# Mutating a helical minibinder against a ketosteroid isomerase-like protein

The starting design is a 63-residue minibinder with two helices, rich in glutamate and phenylalanine. How it sits on its target, a ketosteroid isomerase-like protein from Streptosporangiales, is uncertain, because the prediction settles on no reliable arrangement of the pair. All structures and binding outcomes described here are computed, and none comes from an experiment.

Target sequence: MDVIRGYYDAMRHKSADELAELYAEDAVHEFPFRMDGMPEALHGREQIRAAYTATWGASPFDVTDVRDVVVHRGLDPEVFVSEHTVVGTVAGQVLSVPGLLVLRVRDGLIVHNRDYMDATAVTRIRQAA

Starting binder sequence: MSEEFLEEFEELKEEFEERMEEQLEEAVDIYAENSDASDEEAEEFKENLEKFFNYFFLIFFEN

Folding the sequences together gives this model.
């Protein structure tokens, strides 16, 4: 539970260092809803740190909140599913991006994260205008 | 979509493209330094990260 709270705090703070410290050194962060050509995963704490340093440093999406967090425990006691909505702005427009994480946690650290993000939120803003 | 929104969005797209190259190089340096990565490992990460950035670019700017 503390690692999940820390995950969303790192997102709110846009702190890649806070995020990376939640992962085991050899953890894997996957993107199961990836587009063709996108990498399947980031391998290890330091790839995760570097990728999110760059992403949060360059991203036009300004995260302002993480809401609607619901945590489910898997049949395997190491496994958790955490549903959430990331809220932020792009060009002054509010964007809500629902998603979920399927986490394997061992010794208080994430060893595997399957990061499911709904990218259609941007399309809906353009269509709604 | 208002013309004002579209103009601001296009400006953000141009800013993102400029910053992406800088952030990519910085990210590769951070990874290589922190993990004692070989030149080959750093190059593989760079290629992987380029795909990662392209994914976020498509989400925010290409639909």
């Amino acid at each position: 539970m503390d690692v999940i709270r820390g995950y969303y705090d790192a997102m709110r703070h846009k702190s890649a260092d806070e995020l990376a410290e939640l992962y085991a050194e050899d953890a894997v962060h996957e993107f199961p809803f990836r587009m063709d050509g996108m990498p399947e995963a980031l391998h290890g704490r330091e790839q995760i740190r570097a990728a999110y340093t760059a992403t949060w440093g360059a991203s036009p999406f300004d995260v302002t909140d993480v809401r609607d967090v619901v945590v489910h425990r898997g049949l395997d006691p190491e496994v958790f599913v955490s549903e959430h909505t990331v809220v932020g702005t792009v060009a002054g427009q509010v964007l809500s991006v629902p998603g979920l994480l399927v986490l394997r946690v061992r010794d208080g650290l994430i060893v595997h994260n399957r990061d499911y993000m709904d990218a259609t939120a941007v399309t809906r803003i353009r269509q709604a205008a | 979509m208002s013309e004002e929104f579209l103009e601001e969005f296009e400006e953000l797209k141009e800013e993102f493209e400029e910053r992406m190259e800088e952030q990519l190089e910085e990210a590769v340096d951070i990874y290589a330094e922190n993990s004692d990565a070989s030149d080959e490992e750093a190059e593989e990460f760079k290629e992987n990260l380029e795909k990662f950035f392209n994914y976020f670019f498509l989400i925010f700017f290409e639909n």

Each design is made by mutating the running best, initially this starting binder, and is compared with it.

## Design 1: Arg19Leu, Ser35Arg and Phe52Trp

With Arg19Leu and Ser35Arg in the first helix and Phe52Trp in the second, the binder comes out behind in the prediction. The mutations move a positive charge and enlarge an aromatic side chain. Neither version has a dependable pose, so the loss cannot be traced to a contact, and all three are dropped.

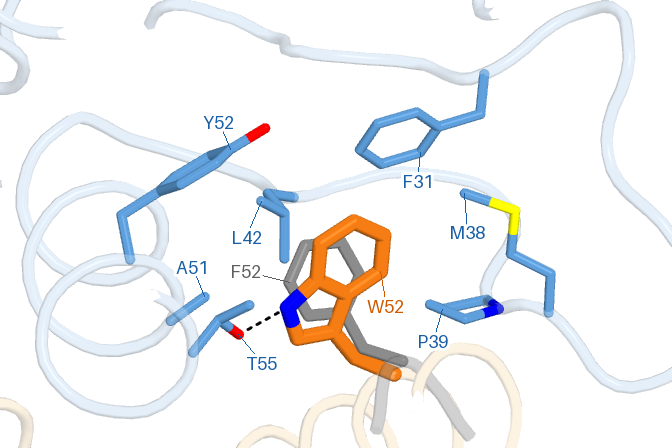
Phe52Trp with target residues including Phe31, Met38, Pro39 and Thr55, with the old side chain in gray, the new one in orange and the target's residues in blue. Only one of the repeated predictions is pictured each time, with dashes for its possible hydrogen bonds; the text counts only contacts that most of the models share.

## Design 2: Ser35Ala and Lys51His

Pairing Ser35Ala with Lys51His leaves predicted affinity about the same. This binder can be placed on the target, with its Ala35 against target Glu46 and its His51 against target Gly37. A defined pose does not by itself bring an advantage, and the starting design remains the running best.

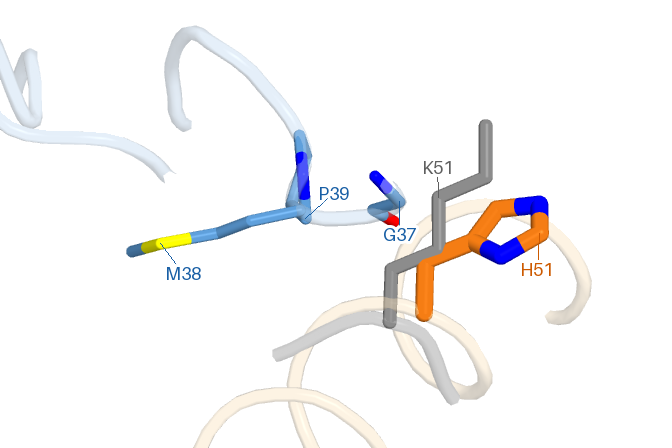
Lys51His with target Gly37, Met38 and Pro39.

## Design 3: Arg19Asn, Tyr55Phe and Phe60Leu

Arg19Asn, Tyr55Phe and Phe60Leu together make little difference to computed binding. They remove a charge, a hydroxyl and an aromatic ring, respectively, but the binder's placement stays unresolved. None is kept.

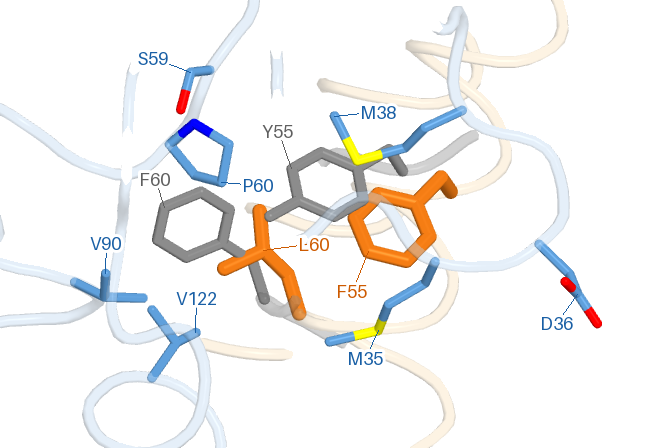
Phe60Leu and Tyr55Phe with target residues including Met35, Met38, Pro60 and Val122.

## Design 4: Phe9Leu and Phe60Leu

The design carrying Phe9Leu and Phe60Leu is roughly level with the running best by the score. Each helix trades a ring for a smaller, branched side chain that is still hydrophobic. No trustworthy interface emerges, and the pair is set aside.

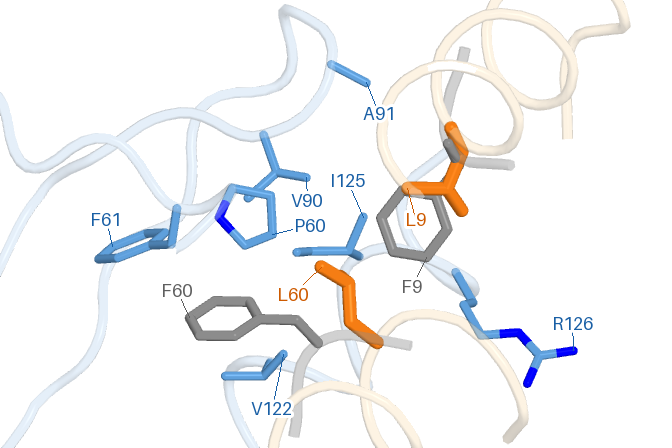
Phe60Leu and Phe9Leu with target residues including Pro60, Phe61, Val90 and Arg126.

## Design 5: Glu8Gln, Asn48Ser and Phe56Tyr

After Glu8Gln, Asn48Ser and Phe56Tyr, computed binding holds about steady. These fairly conservative mutations neutralize an acid, shorten a polar side chain and add a hydroxyl to a ring. Their contacts cannot be assigned with confidence, and they are not carried forward.

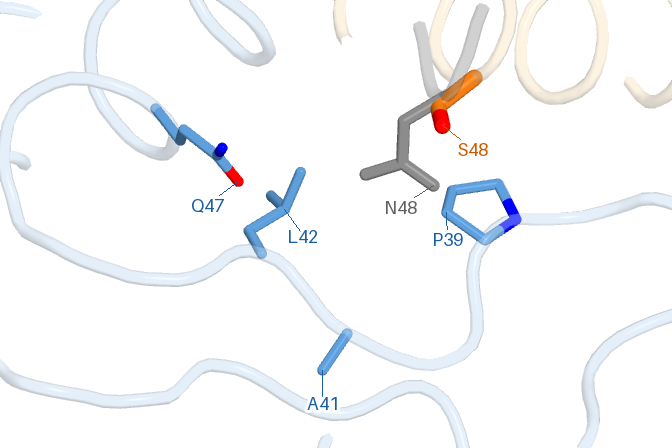
Asn48Ser with target Pro39, Ala41, Leu42 and Gln47.

## Design 6: Asn34Arg

On its own, Asn34Arg is expected to have little effect on affinity. The binder does take a defined position, where its Arg34 forms a salt bridge with target Glu46 and also lies against target Arg49. Repulsion between the arginines may offset the attraction to the glutamate, a reminder to look at the charges surrounding any salt bridge. The running best is unchanged.

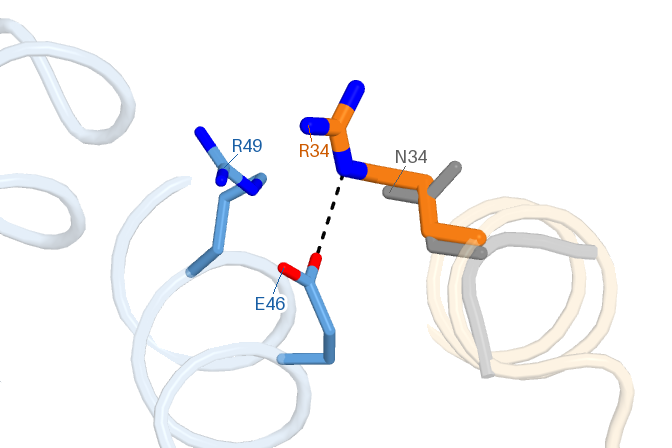
Asn34Arg with target Glu46 and Arg49.

## Design 7: Arg19Tyr, Asn48Leu and Ile59Tyr

Combining Arg19Tyr, Asn48Leu and Ile59Tyr gives a near tie in the prediction. The binder gains aromatic and nonpolar surface, which generally helps only where it meets a complementary patch. Here no reliable pose appears, and the mutations are discarded.

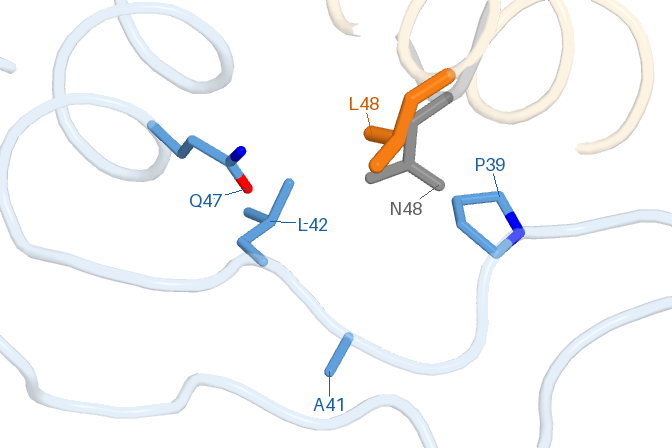
Asn48Leu with target Pro39, Ala41, Leu42 and Gln47.

## Design 8: Tyr55Phe

Tyr55Phe alone leaves predicted affinity essentially where it was. The pose is still uncertain, but the result suggests, in agreement with design 3, that the hydroxyl matters little in this background. The running best retains its tyrosine.

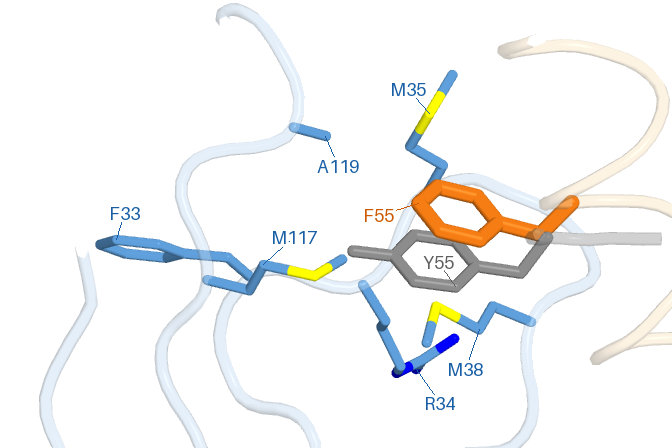
Tyr55Phe with target residues including Phe33, Met35, Met38 and Met117.

## Design 9: Tyr55Ile

Tyr55Ile, at the same position, is inferior by the score and is rejected. There are no dependable contacts to compare. Since phenylalanine is tolerated, one inference is that the position benefits from the reach or flat face of a ring, which the shorter, branched isoleucine lacks.

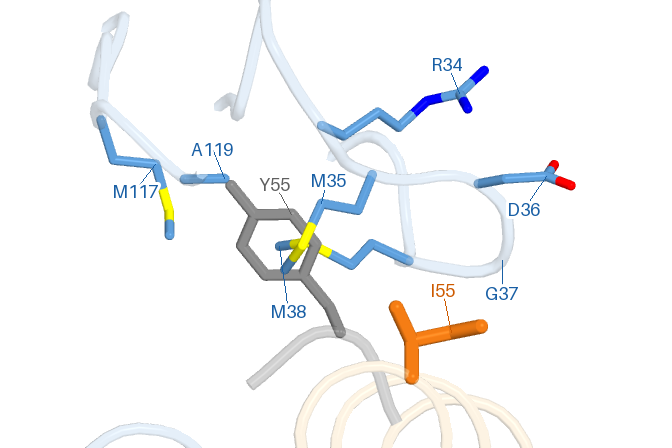
Tyr55Ile with target residues including Met35, Gly37, Met38 and Met117.

## Design 10: Phe16Tyr

With Phe16Tyr, computed binding scarcely moves. The mutation preserves a ring in the first helix and adds a group capable of hydrogen bonding, but the pose is too uncertain to identify any partner. The starting design stays in place.

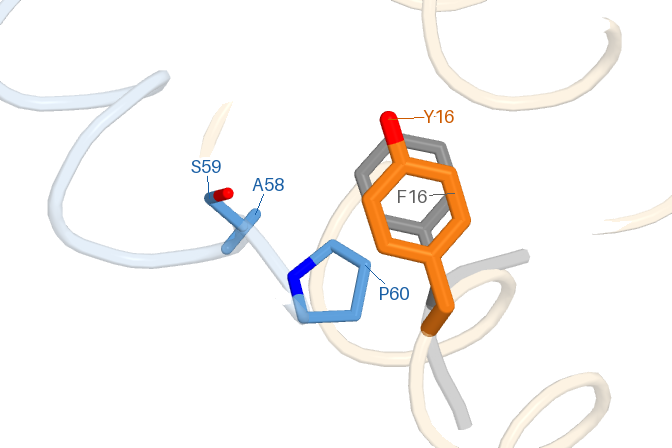
Phe16Tyr with target Ala58, Ser59 and Pro60.

## Design 11: Phe5Trp, Glu8Gly and Phe56Met

The set Phe5Trp, Glu8Gly and Phe56Met comes out about even with the running best in the prediction. It enlarges one ring, exchanges another for a flexible chain and introduces glycine, which tends to weaken helices. Without a settled pose, small effects cannot be told from opposing ones. The set is not kept.

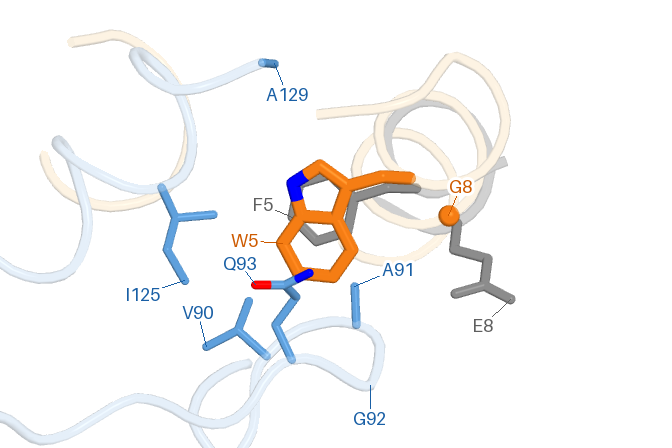
Phe5Trp and Glu8Gly with target residues including Ala91, Gln93 and Ala129.

## Design 12: Gln23Leu, Asn34Arg and Phe52Met

When Gln23Leu, Asn34Arg and Phe52Met are made together, predicted affinity increases, and this design becomes the running best. Unlike its parent, it has a defined interface. Binder Leu23 rests on target Ala54, Gly57 and Ala58, small residues that leave room for a nonpolar side chain. Binder Met52 nestles among target Phe31, Met38, Pro39 and Thr55, while binder Arg34 again bridges to target Glu46 beside Arg49.

Asn34Arg made little difference alone, so the gain probably requires at least one of the other mutations. Flexible methionine may fit this largely hydrophobic patch better than a rigid ring does. That would agree with the loss in design 1, which had tryptophan there, although neither design isolates binder position 52.

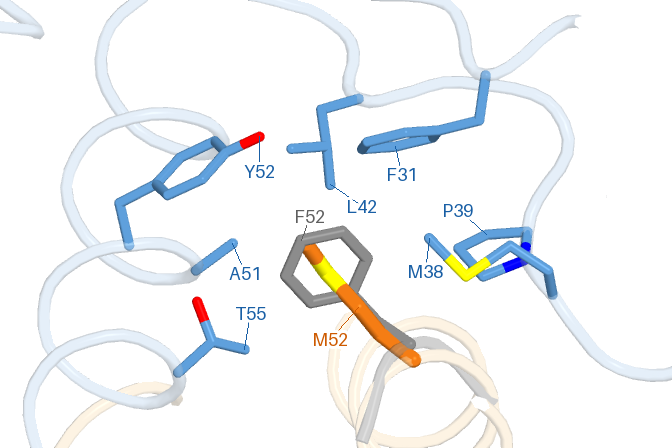
Phe52Met with target residues including Phe31, Met38, Pro39 and Thr55.

## Design 13: Asn48Lys

Adding Asn48Lys is expected to enhance affinity, and the mutation joins the running best. The binder's asparagine lay against target Pro39. Lysine preserves that contact and adds hydrogen bonds to target Gln47 and the backbone of target Ala41. As the only mutation, it earns the credit, probably because its longer chain can run past the proline and deliver an amino group to acceptors beyond the reach of asparagine.

Serine and leucine, tried here in designs 5 and 7, offer no such long donor, though they came with other mutations and in the starting background.

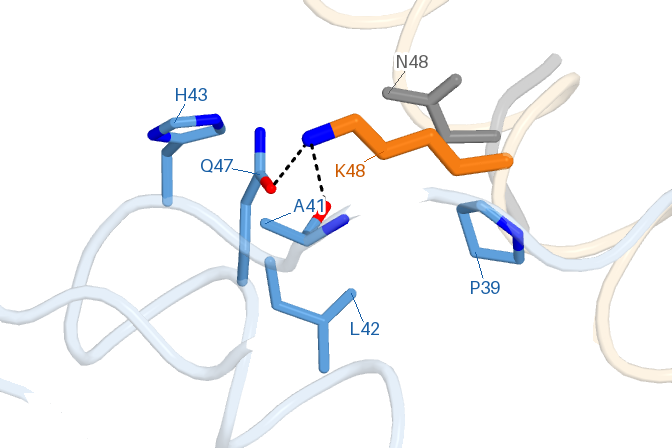
Asn48Lys with target Pro39, Ala41, Leu42, His43 and Gln47.

## Design 14: Phe9Leu and Leu58Glu

Phe9Leu with Leu58Glu comes out ahead in the prediction, and both are carried forward. Binder Phe9 leaned on target Arg126, whereas Leu9 only grazes target Val90 and Ala91. Binder position 58 makes no lasting contact with the target before or after. Elsewhere, the backbone of binder Phe60 gains a hydrogen bond to target Arg126, while binder Phe5 and Tyr55 lose their packing against target Ala129 and Met35, respectively.

These mixed changes do not clearly explain the gain. The smaller leucine may let target Arg126 reposition, or glutamate may suit a position outside the interface better than leucine does.

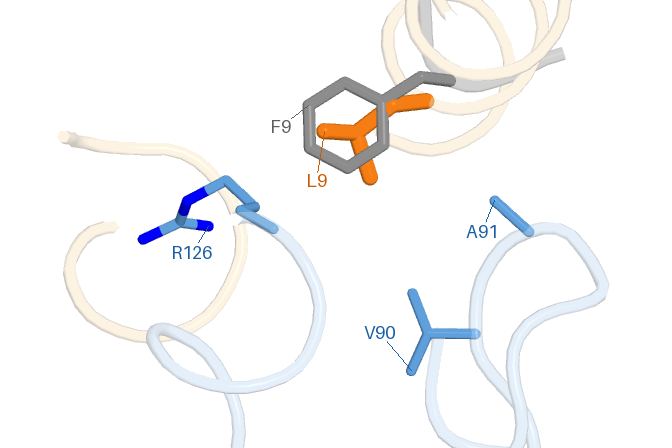
Phe9Leu with target Val90, Ala91 and Arg126.

## Design 15: Phe16Tyr, Lys51Arg and Phe53Leu

On adding Phe16Tyr, Lys51Arg and Phe53Leu, computed binding goes up by a large margin, and all three enter the running best. Binder Tyr16 covers target Ala58 and Pro60, as phenylalanine did. Binder Arg51 keeps the lysine's contact with target Pro39, and now also lies against target Gly37 and donates a hydrogen bond to its backbone. Binder Leu53 stays on target Ala54 and Thr55 but gives up the ring's contact with Ala58.

Other residues adjust too. Binder Leu9 now meets target Arg126, while packing is lost between binder Arg19 and target Ala58, and between binder Leu23 and target Gly57.

The new hydrogen bond is a plausible contributor, since arginine's guanidinium group pairs well with backbone carbonyls, and the smaller Leu53 may ease the fit against the target helix. Phe16Tyr had little effect alone in the starting background, but the three contributions are not separated here.

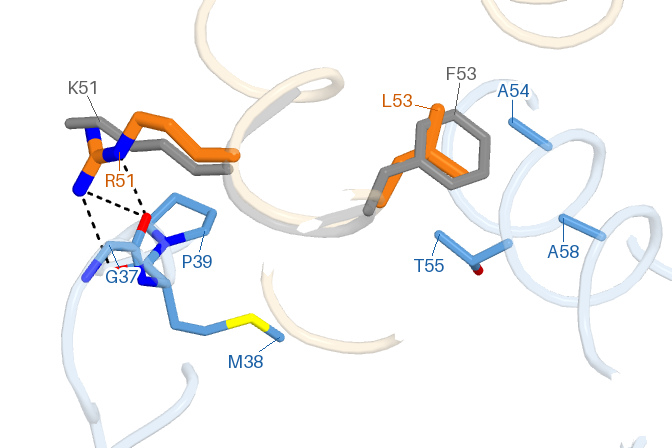
Phe53Leu and Lys51Arg with target Gly37, Met38, Pro39, Ala54, Thr55 and Ala58.

## Design 16: Glu8Lys and Ile30Leu

Glu8Lys and Ile30Leu yield a design that is superior by the score and becomes the running best. Binder position 8 touches target Ala91 with either charge, and the lysine forms no salt bridge to the target. Binder Leu30 keeps the isoleucine's contact with target Thr53 and extends to Ala50, while binder Asn63 gains a contact with target Thr123. Leucine's different branching and greater preference for helices may help, but an effect of the charge reversal cannot be excluded.

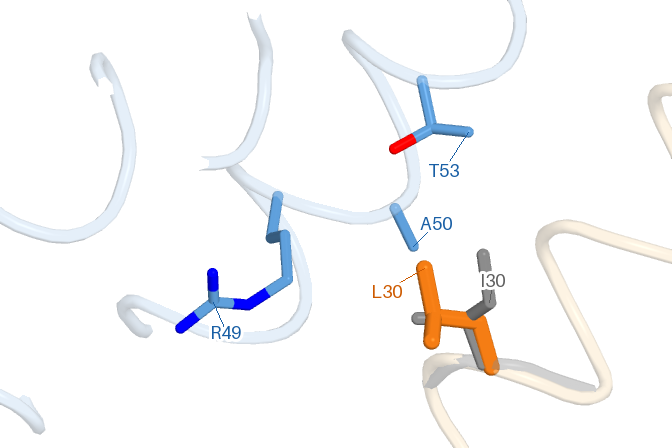
Ile30Leu with target Arg49, Ala50 and Thr53.

## The combined mutations

Design 16 is the overall best, far ahead of the start in the prediction and with a confidently modelled interface. It carries Glu8Lys, Phe9Leu, Phe16Tyr, Gln23Leu, Ile30Leu and Asn34Arg in the first helix, and Asn48Lys, Lys51Arg, Phe52Met, Phe53Leu and Leu58Glu in the second.

Final binder sequence: MSEEFLEKLEELKEEYEERMEELLEEAVDLYAERSDASDEEAEEFKEKLERMLNYFFEIFFEN

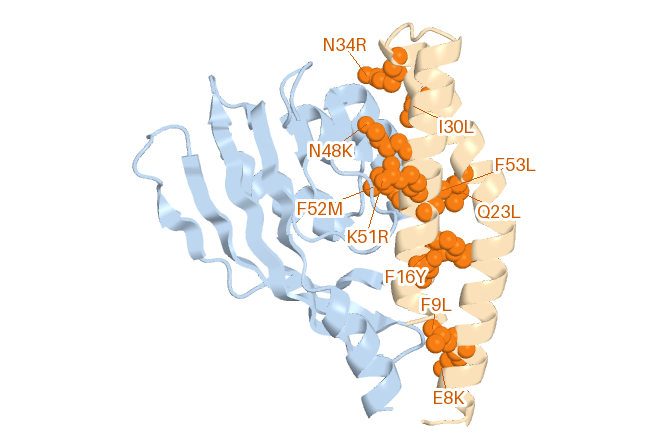
The whole final complex, with the target in pale blue, the binder in pale orange and the side chains that differ from the start as orange spheres.

## What this target wants from a binder

The predictions favor a hydrophobic center built from medium-sized side chains. Binder Leu23, Leu30, Leu49 and Leu53 cover the target's alanine-rich helix between Ala50 and Ala58, and a flexible Met52 fits among target Phe31, Met38, Pro39 and Leu42. Aromatic residues extend this surface, with binder Phe45 on target Ala50 and Ala51, binder Tyr55 and Phe56 on target Met38, and binder Tyr16, Phe60 and Phe61 around target Pro60.

Beside that center, they favor long hydrogen-bond donors that reach the target's backbone: lysine at binder position 48 for target Ala41, and arginine at binder position 51 for target Gly37 and Met38. Lys48 has the most direct support, since the other gains come from grouped mutations.

The predictions argue against trading the ring at binder position 55 for isoleucine and, less certainly, against tryptophan at position 52. They also caution against relying on a salt bridge to target Glu46 alone, because a positive side chain there also meets target Arg49.